# Designing a minibinder for an archaeal cytoskeletal protein

The target is a polymer-forming cytoskeletal protein from Archaeoglobales, possibly a single domain of it.

Target sequence: MFMVDRERSVAIVRNGGVVTRHLRFDGKILAGLRVIFWGNIEAKDVYLGKGCVVMGRITCDRAVIGACTRFNEIFADEVLIQGRCLGRYVKARNVHIAEGCVIGEVEADEKIVIDGNSKLGKLNAKKILASSEGGGGET

Starting minibinder, 89 residues: DPFDFGSDLAKIVEAIKNGESEESIKKKIRKFLKKFGLTSSKHVYSFYKYVKRNYDKFSEKIRAAKLALDAAENEEEKKAVKDFLNRLV

Folding the sequences together gives this model.
């Protein structure tokens, strides 16, 4: 269910929610676990918990995408994609991708950082930094 | 192609336009939602209601894409139409 704290400019979507309309909020959107969005999300910051689904596009300044989330498009300045996510397209200034992701295309104005192994179709950035082990030992 | 969302959506909208049965339409929705990891009957029914409520918008998008595809003269233009459809909403 949807809850708003106007003083802190935060909107919360509870675990397991199904959002059937476009969301637009001038602030932070915090979605819990396994939230499904049929439409678009527009906010300053978007934080998605584990296992979410976003059919529309995410437009924001900063996006943090919880592990095992499936998304369509992300347009942002900063994007952090946690492990095992699947998505069609990401465009941002900077993109960080954790392990086990499958992403069709990633365009970054500045930098893409890739930790671990992912299946990335097309990459375009001024700088691409990749590590098969995330900077150390693999366990 | 796990990201060819637009083709699946077009088939769903066409099925609704042609008056196909609810079960036939839901079968197409099930195929589409599987690309998003959604397999439950609850999600299929939720999306069924969603696409019917927004039918005019989806139908207009598909009609526009068909016209653009007919006018496309090269692979770059065809790809742009496909990208337009894959945005879905």
């Amino acid at each position: 269910m949807f809850m708003v704290d106007r003083e802190r400019s935060v909107a919360i979507v509870r675990n397991g929610g199904v959002v059937t309309r476009h969301l637009r909020f001038d602030g932070k959107i915090l979605a819990g676990l396994r939230v499904i969005f049929w439409g678009n999300i527009e906010a300053k910051d978007v934080y998605l918990g584990k296992g979410c689904v976003v059919m529309g596009r995410i437009t924001c300044d900063r996006a943090v995408i919880g592990a095992c989330t499936r998304f369509n498009e992300i347009f942002a300045d900063e994007v952090l994609i946690q492990g095992r996510c699947l998505g069609r397209y990401v465009k941002a200034r900077n993109v960080h991708i954790a392990e086990g992701c499958v992403i069709g295309e990633v365009e970054a104005d500045e930098k893409i950082v890739i930790d671990g192994n992912s299946k990335l179709g097309k990459l375009n950035a001024k700088k691409i930094l990749a590590s098969s082990e995330g900077g150390g030992g693999e366990t | 192609d796990p990201f060819d969302f637009g083709s699946d959506l077009a088939k769903i909208v066409e099925a609704i336009k042609n008056g196909e049965s609810e079960e036939s339409i839901k079968k197409k929705i099930r195929k589409f939602l599987k690309k998003f990891g959604l397999t439950s009957s609850k999600h299929v029914y939720s999306f069924y209601k969603y696409v019917k409520r927004n039918y005019d918008k989806f139908s207009e998008k598909i009609r526009a894409a068909k016209l653009a595809l007919d006018a496309a003269e090269n692979e770059e233009e065809k790809k742009a139409v496909k990208d337009f459809l894959n945005r879905l909403v």

The site on the target includes exposed nonpolar side chains (I36, W38, V53 and M55), a polar stretch from R70 to E73, and loops around G87 and G104. All structures and effects here come from comparing computer predictions, and none is measured. Each variant makes two replacements in the binder and is compared with the best design so far.

## Helices 3 and 4

What follows from R53→D and N86→D? Binder R53 has no steady contact, while N86 lies against target R88 and hydrogen-bonds through the backbone to target N72. Predicted binding is much weaker. D86 keeps both contacts, D53 makes no lasting ones, binder D83 gains a salt bridge to target R88, and binder S46 settles against target W38. These contacts do not explain the loss.

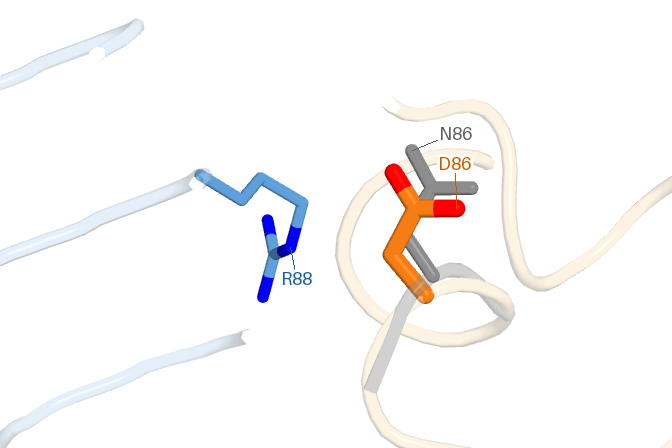
N86→D beside target R88, with the old side chain gray, the new one orange and target residues blue. Only one of the repeated predictions is pictured each time, with dashes for its possible hydrogen bonds; the discussion ignores those that don't recur across predictions.

How do F47→Y and R87→S fare? Binder F47 rests on target W38 and M55, and R87 forms a salt bridge with target E73 but sits close to target R88. The variant comes out ahead in the prediction, and both replacements are carried forward. Y47 keeps the ring's contacts, S87 makes a backbone hydrogen bond to target N72, and binder L33, H43 and S46 add packing around target M55 and W38, though binder F3 and V89 lose some. Relief of repulsion between the arginines may help, but neither replacement is tested alone.

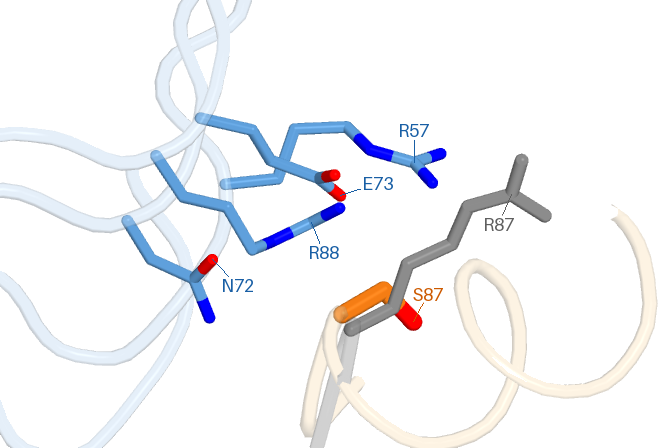
R87→S among target R57, N72, E73 and R88.

## The N-terminal loop

What about F3→Y with S87→Y? Binder F3 lies across target L86, G87, R88 and G104, and S87 bonds to target N72. The pair is computed to be very unfavorable, and the model cannot place the binder reliably. The added hydroxyl at position 3 may not fit, or a ring at 87 may crowd its neighbors.

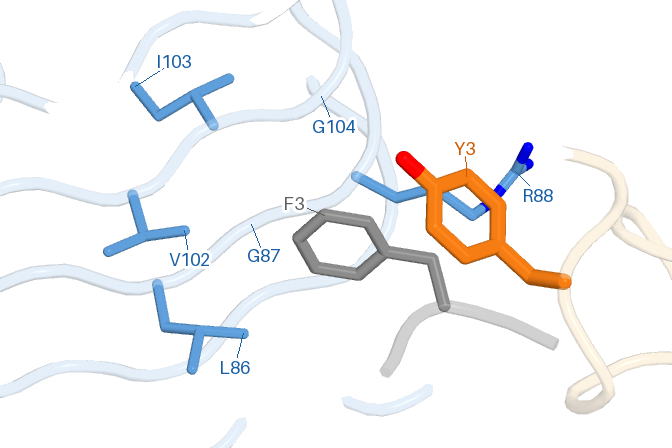
F3→Y beside target L86, G87, R88 and G104.

How does F3→A do alongside R53→V? Binder F3 covers the target's G87 and G104 loops, and in the best design so far R53 hydrogen-bonds to the backbone of target T20. This variant falls far behind in the prediction, with no dependable binding arrangement. Alanine cannot cover a ring's area and valine's side chain cannot donate a hydrogen bond, so either could be responsible.

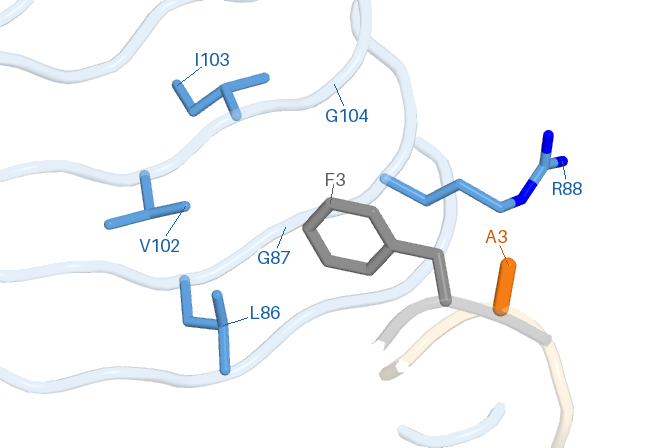
F3→A with target L86, G87, R88 and G104.

What happens with F3→H and D83→E, when binder F3 sits over target G87 and D83 forms a salt bridge with target R88? Predicted binding is far weaker, and the binder's placement becomes uncertain. Histidine is smaller and more polar than phenylalanine, which may suit these loops poorly. Glutamate keeps the charge but could shift it out of position.

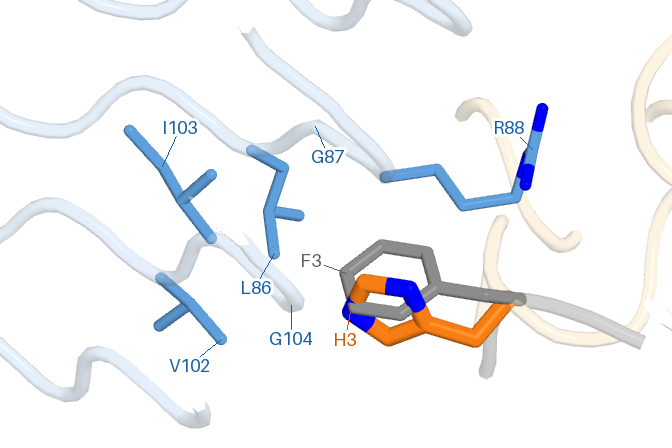
F3→H near target L86, G87, R88 and G104.

## Around target M55 and R88

What is the effect of D83→G and L88→V? Binder D83 pairs with target R88, and binder L88 leans on target M55. The combination is predicted to be harmful. G83 hardly reaches target R88, V88 only grazes target M55 and N72, and the salt bridge from binder K79 to target E105 disappears. Lost charge pairing and shorter reach are plausible causes, and glycine may also loosen helix 4.

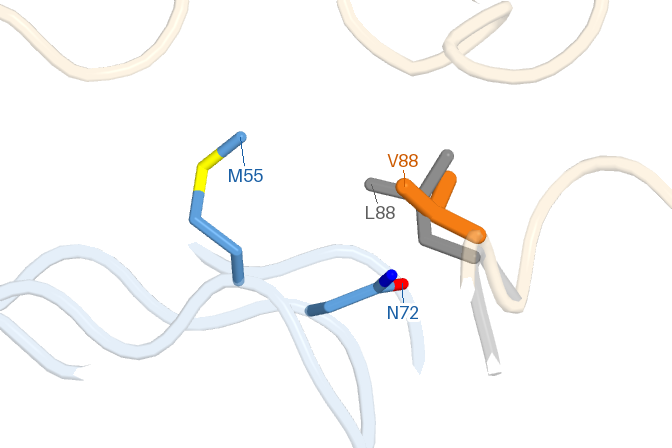
L88→V beside target M55 and N72.

Where do F36→V and K79→R lead? Binder F36 covers target V53 and M55, while K79 pairs with target E105. The variant comes out well behind in the prediction. V36 still meets both partners and adds target R70, but R79 holds no steady contact. Binder L33 and Y47 leave target M55, and binder F5 leaves target R88. Thinner packing and the missing salt bridge may both contribute.

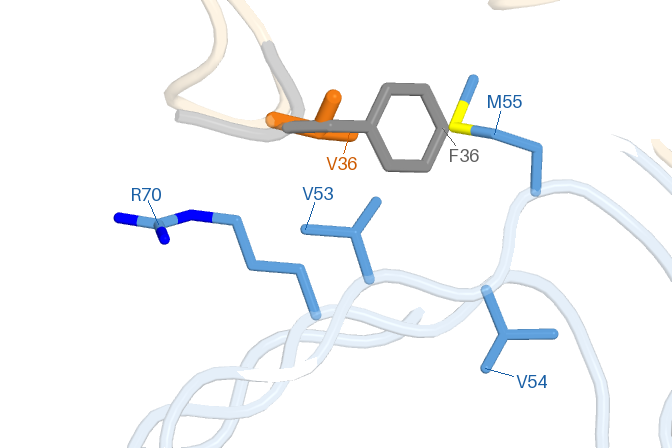
F36→V with target V53, M55 and R70.

What do F3→V and F32→M do? Binder F3 spans the target's G87 and G104 loops, and F32 touches target M55. Together they are computed to be strongly unfavorable. M32 keeps its contact, but V3 only brushes target G87 and R88. Binder F5, S87 and L88 each lose a contact, while V89 moves onto target M55 and G56. Valine is probably too short to stand in for the ring at position 3.

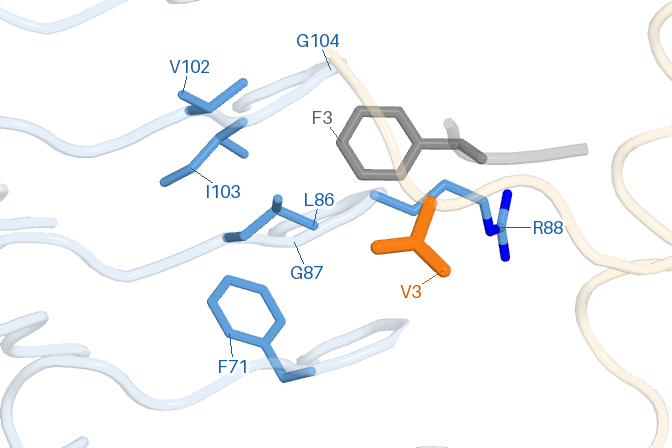
F3→V among target L86, G87, R88 and G104.

## The chain ends and the W38 patch

How does the design respond to F5→I and H43→K? Binder F5 lies against target N72 and R88, and H43 against target I36 and W38. Predicted binding drops sharply, and no trustworthy complex emerges. Both replacements remove a flat ring, and lysine also brings a positive charge to a nonpolar patch, so either could matter.

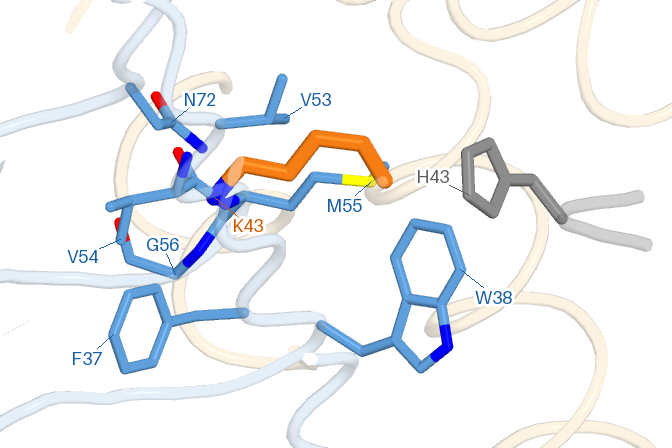
H43→K with target W38, V53 and M55, the variant laid onto the earlier design's pose.

What comes of S87→F and V89→H at the C-terminus? Binder S87 bonds to target N72, and V89 now touches target N40 and R57. The pair is predicted to be very harmful, leaving the binder without a clear position. As with tyrosine, a ring at 87 may be too bulky, though the histidine could also be at fault.

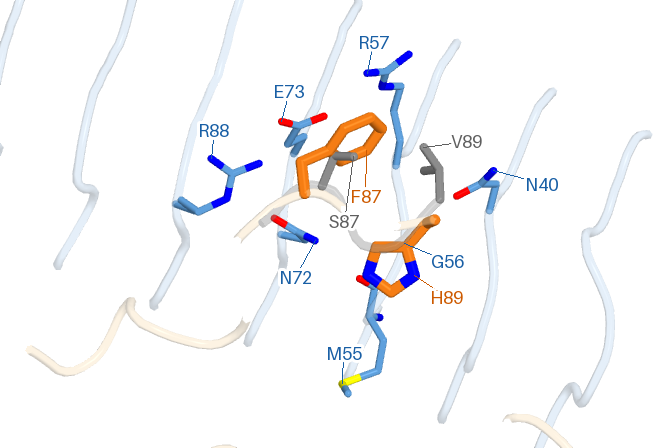
V89→H and S87→F among target N40, R57, N72, E73 and R88.

What if F5→L accompanies L38→H? Binder F5 meets target N72 and R88, while binder L38 nestles among target I36, W38 and V53. The prediction puts this variant far behind and gives no reliable structure for the complex. A polar histidine probably sits badly among three nonpolar side chains, and leucine lacks the flat face that phenylalanine can offer an arginine.

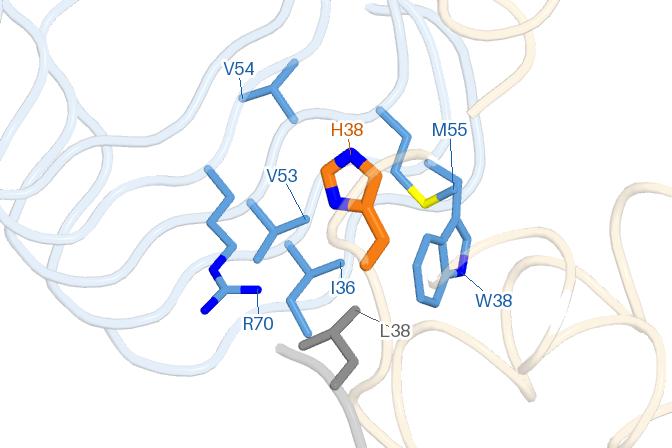
L38→H with target I36, W38 and V53, the variant laid onto the earlier design's pose.

How do L33→F and H43→E turn out? Binder L33 bridges target W38 and M55, and H43 rests on target I36 and W38. The result is computed to be highly unfavorable, with the docking left in doubt. Phenylalanine may overfill its space, and glutamate, like lysine before it, would put a charge against a nonpolar surface.

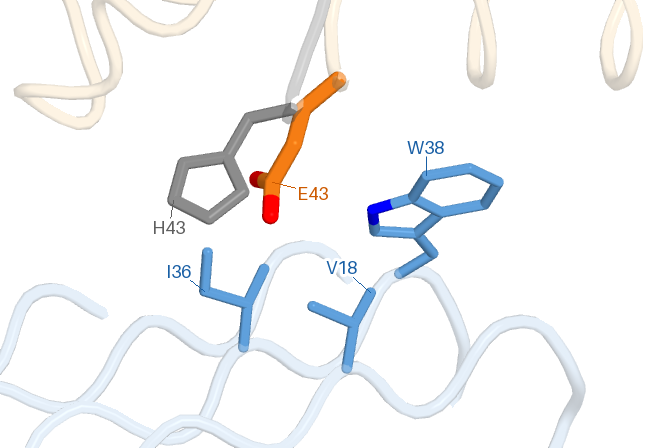
H43→E beside target V18, I36 and W38.

And F32→I with Y50→L? Binder F32 contacts target M55, and Y50 lies on target T20 and W38. Predicted binding is much weaker, and the model settles on no convincing placement. Leucine may cover the tryptophan less well than tyrosine does, or isoleucine, which branches close to the backbone, may fit helix 2 poorly.

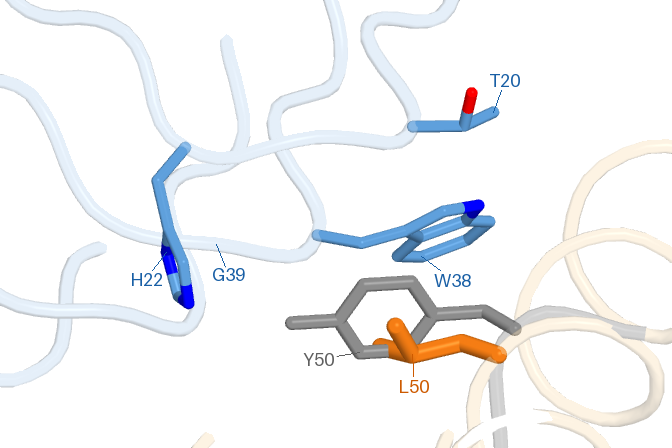
Y50→L with target T20, H22, W38 and G39, the variant laid onto the earlier design's pose.

## Helix 2 and its neighbors

What results from F3→E and F36→W? Binder F3 lies on the target loops that include R88, and F36 on target V53 and M55. The variant is predicted to be severely harmful, and its binding arrangement is unresolved. Glutamate could in principle pair with the arginine, but it gives up a broad nonpolar face. Tryptophan may also be too large at 36.

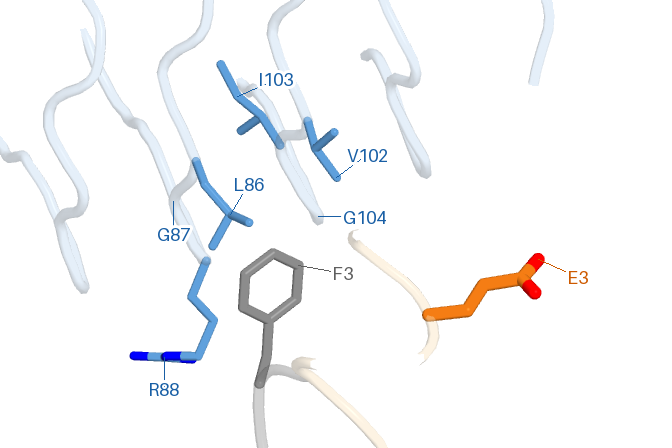
F3→E with target L86, G87, R88 and G104, the variant laid onto the earlier design's pose.

How does S46→F combine with S87→R? Binder S46 both touches and hydrogen-bonds to target W38, and S87 bonds to target N72. This variant comes out far behind in the prediction. F46 touches target W38 without the hydrogen bond, and binder L33, L38 and H43 all lose that tryptophan, suggesting that the ring displaces them. R87 regains its salt bridge with target E73 but lies near the like charges of target R57 and R88. Binder F3 recovers contact with target V102 and I103, evidently too little to compensate.

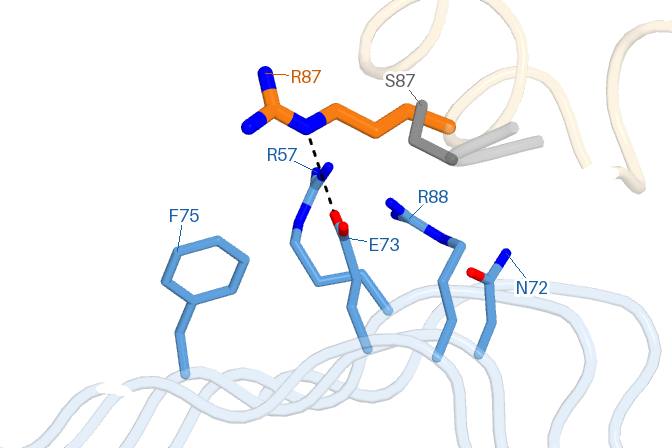
S87→R among target R57, N72, E73 and R88.

What happens under F32→L and L67→K? Binder F32 rests on target M55, while L67 in helix 3 has no steady target contact. Predicted binding is stronger, and both replacements join the best design so far. L32 still touches target M55 and K67 has no steady partner, so the contacts leave the gain unexplained. Leucine may fit more easily, or lysine may suit the binder's own surface better.

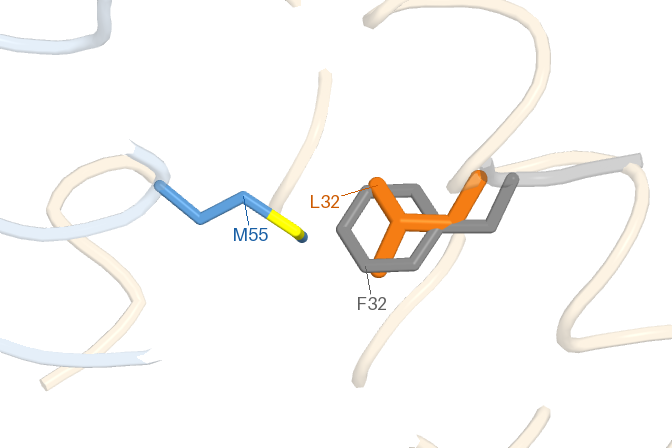
F32→L beside target M55.

What about F3→M with S87→N? Binder F3 reaches target L86, G87, R88 and G104, and S87 bonds to target N72. The pair is computed to be markedly unfavorable. M3 keeps the first three partners but misses target G104, and N87 trades the hydrogen bond for contact with target E73. Binder P2 picks up target L86, but F5 leaves target R88, and the salt bridges of binder K79 and D83 both vanish. This suggests that the N-terminal loop and helix 4 shift together.

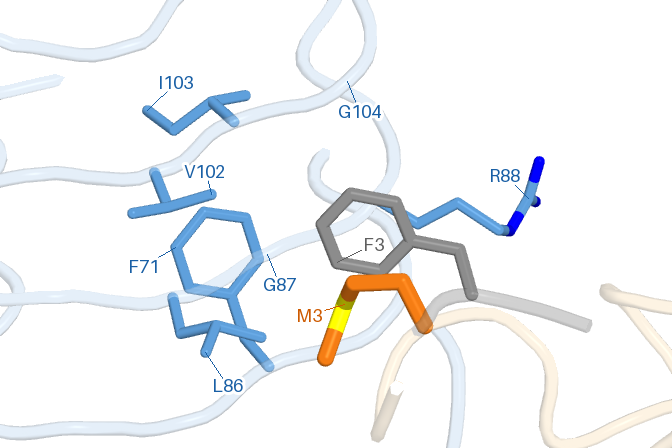
F3→M among target L86, G87, R88 and G104.

How do K35→S and F36→Y fare? Binder K35 makes a backbone hydrogen bond to target R70, and F36 covers target V53 and M55. Predicted binding is far weaker. Those contacts survive, and Y36 adds packing and a backbone hydrogen bond to target R70. However, binder F3 loses target G87, and F5 slides from target N72 and R88 onto target M55, while binder P2 moves onto target L86 and G87. The local gain may come at the cost of dislodging the N-terminus.

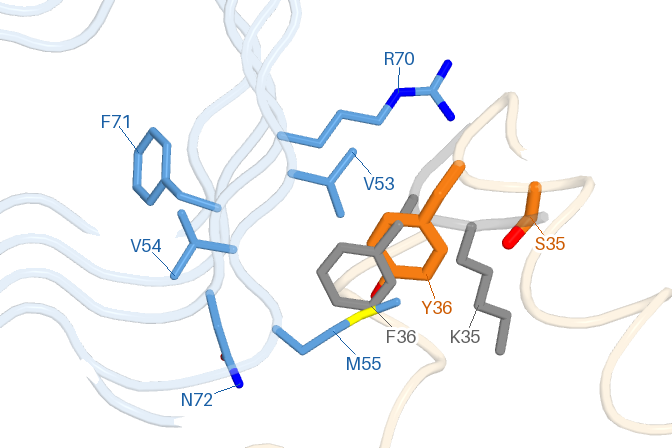
F36→Y and K35→S with target V53, M55, R70 and N72.

## The interface as a whole

The best design overall carries F32→L, F47→Y, L67→K and R87→S. It comes out far ahead of the start in the prediction, with a confidently modelled interface.

Final sequence: DPFDFGSDLAKIVEAIKNGESEESIKKKIRKLLKKFGLTSSKHVYSYYKYVKRNYDKFSEKIRAAKKALDAAENEEEKKAVKDFLNSLV

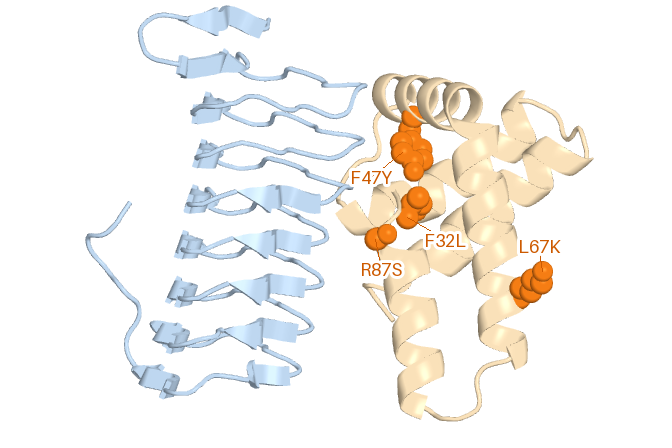
The final complex, with the target pale blue, the binder pale orange and the side chains that differ from the start as orange spheres.

Because the replacements come in pairs, the preferences at single positions are inferences. The predictions favor close, mostly nonpolar cover for target I36, W38, V53 and M55: leucines at binder positions 32, 33 and 38, phenylalanine at 36, histidine at 43 and tyrosines at 47 and 50. A small serine at 46 leaves these room and hydrogen-bonds to the tryptophan.

They also favor phenylalanine at binder position 3, over the target's G87 and G104 loops, and at 5, against target N72 and R88. Every variant that replaces either ring is computed to be much worse. Around these patches, binder K79 pairs with target E105, binder D83 with target R88, and binder R53 with the backbone of target T20. Backbone hydrogen bonds link binder K35 to target R70, and binder N86 and S87 to target N72.

The predictions argue against charged side chains on the W38 patch, extra bulk at binder positions 46 and 87, an arginine beside the target's own arginines, and added contacts that come at the expense of the N-terminal phenylalanines.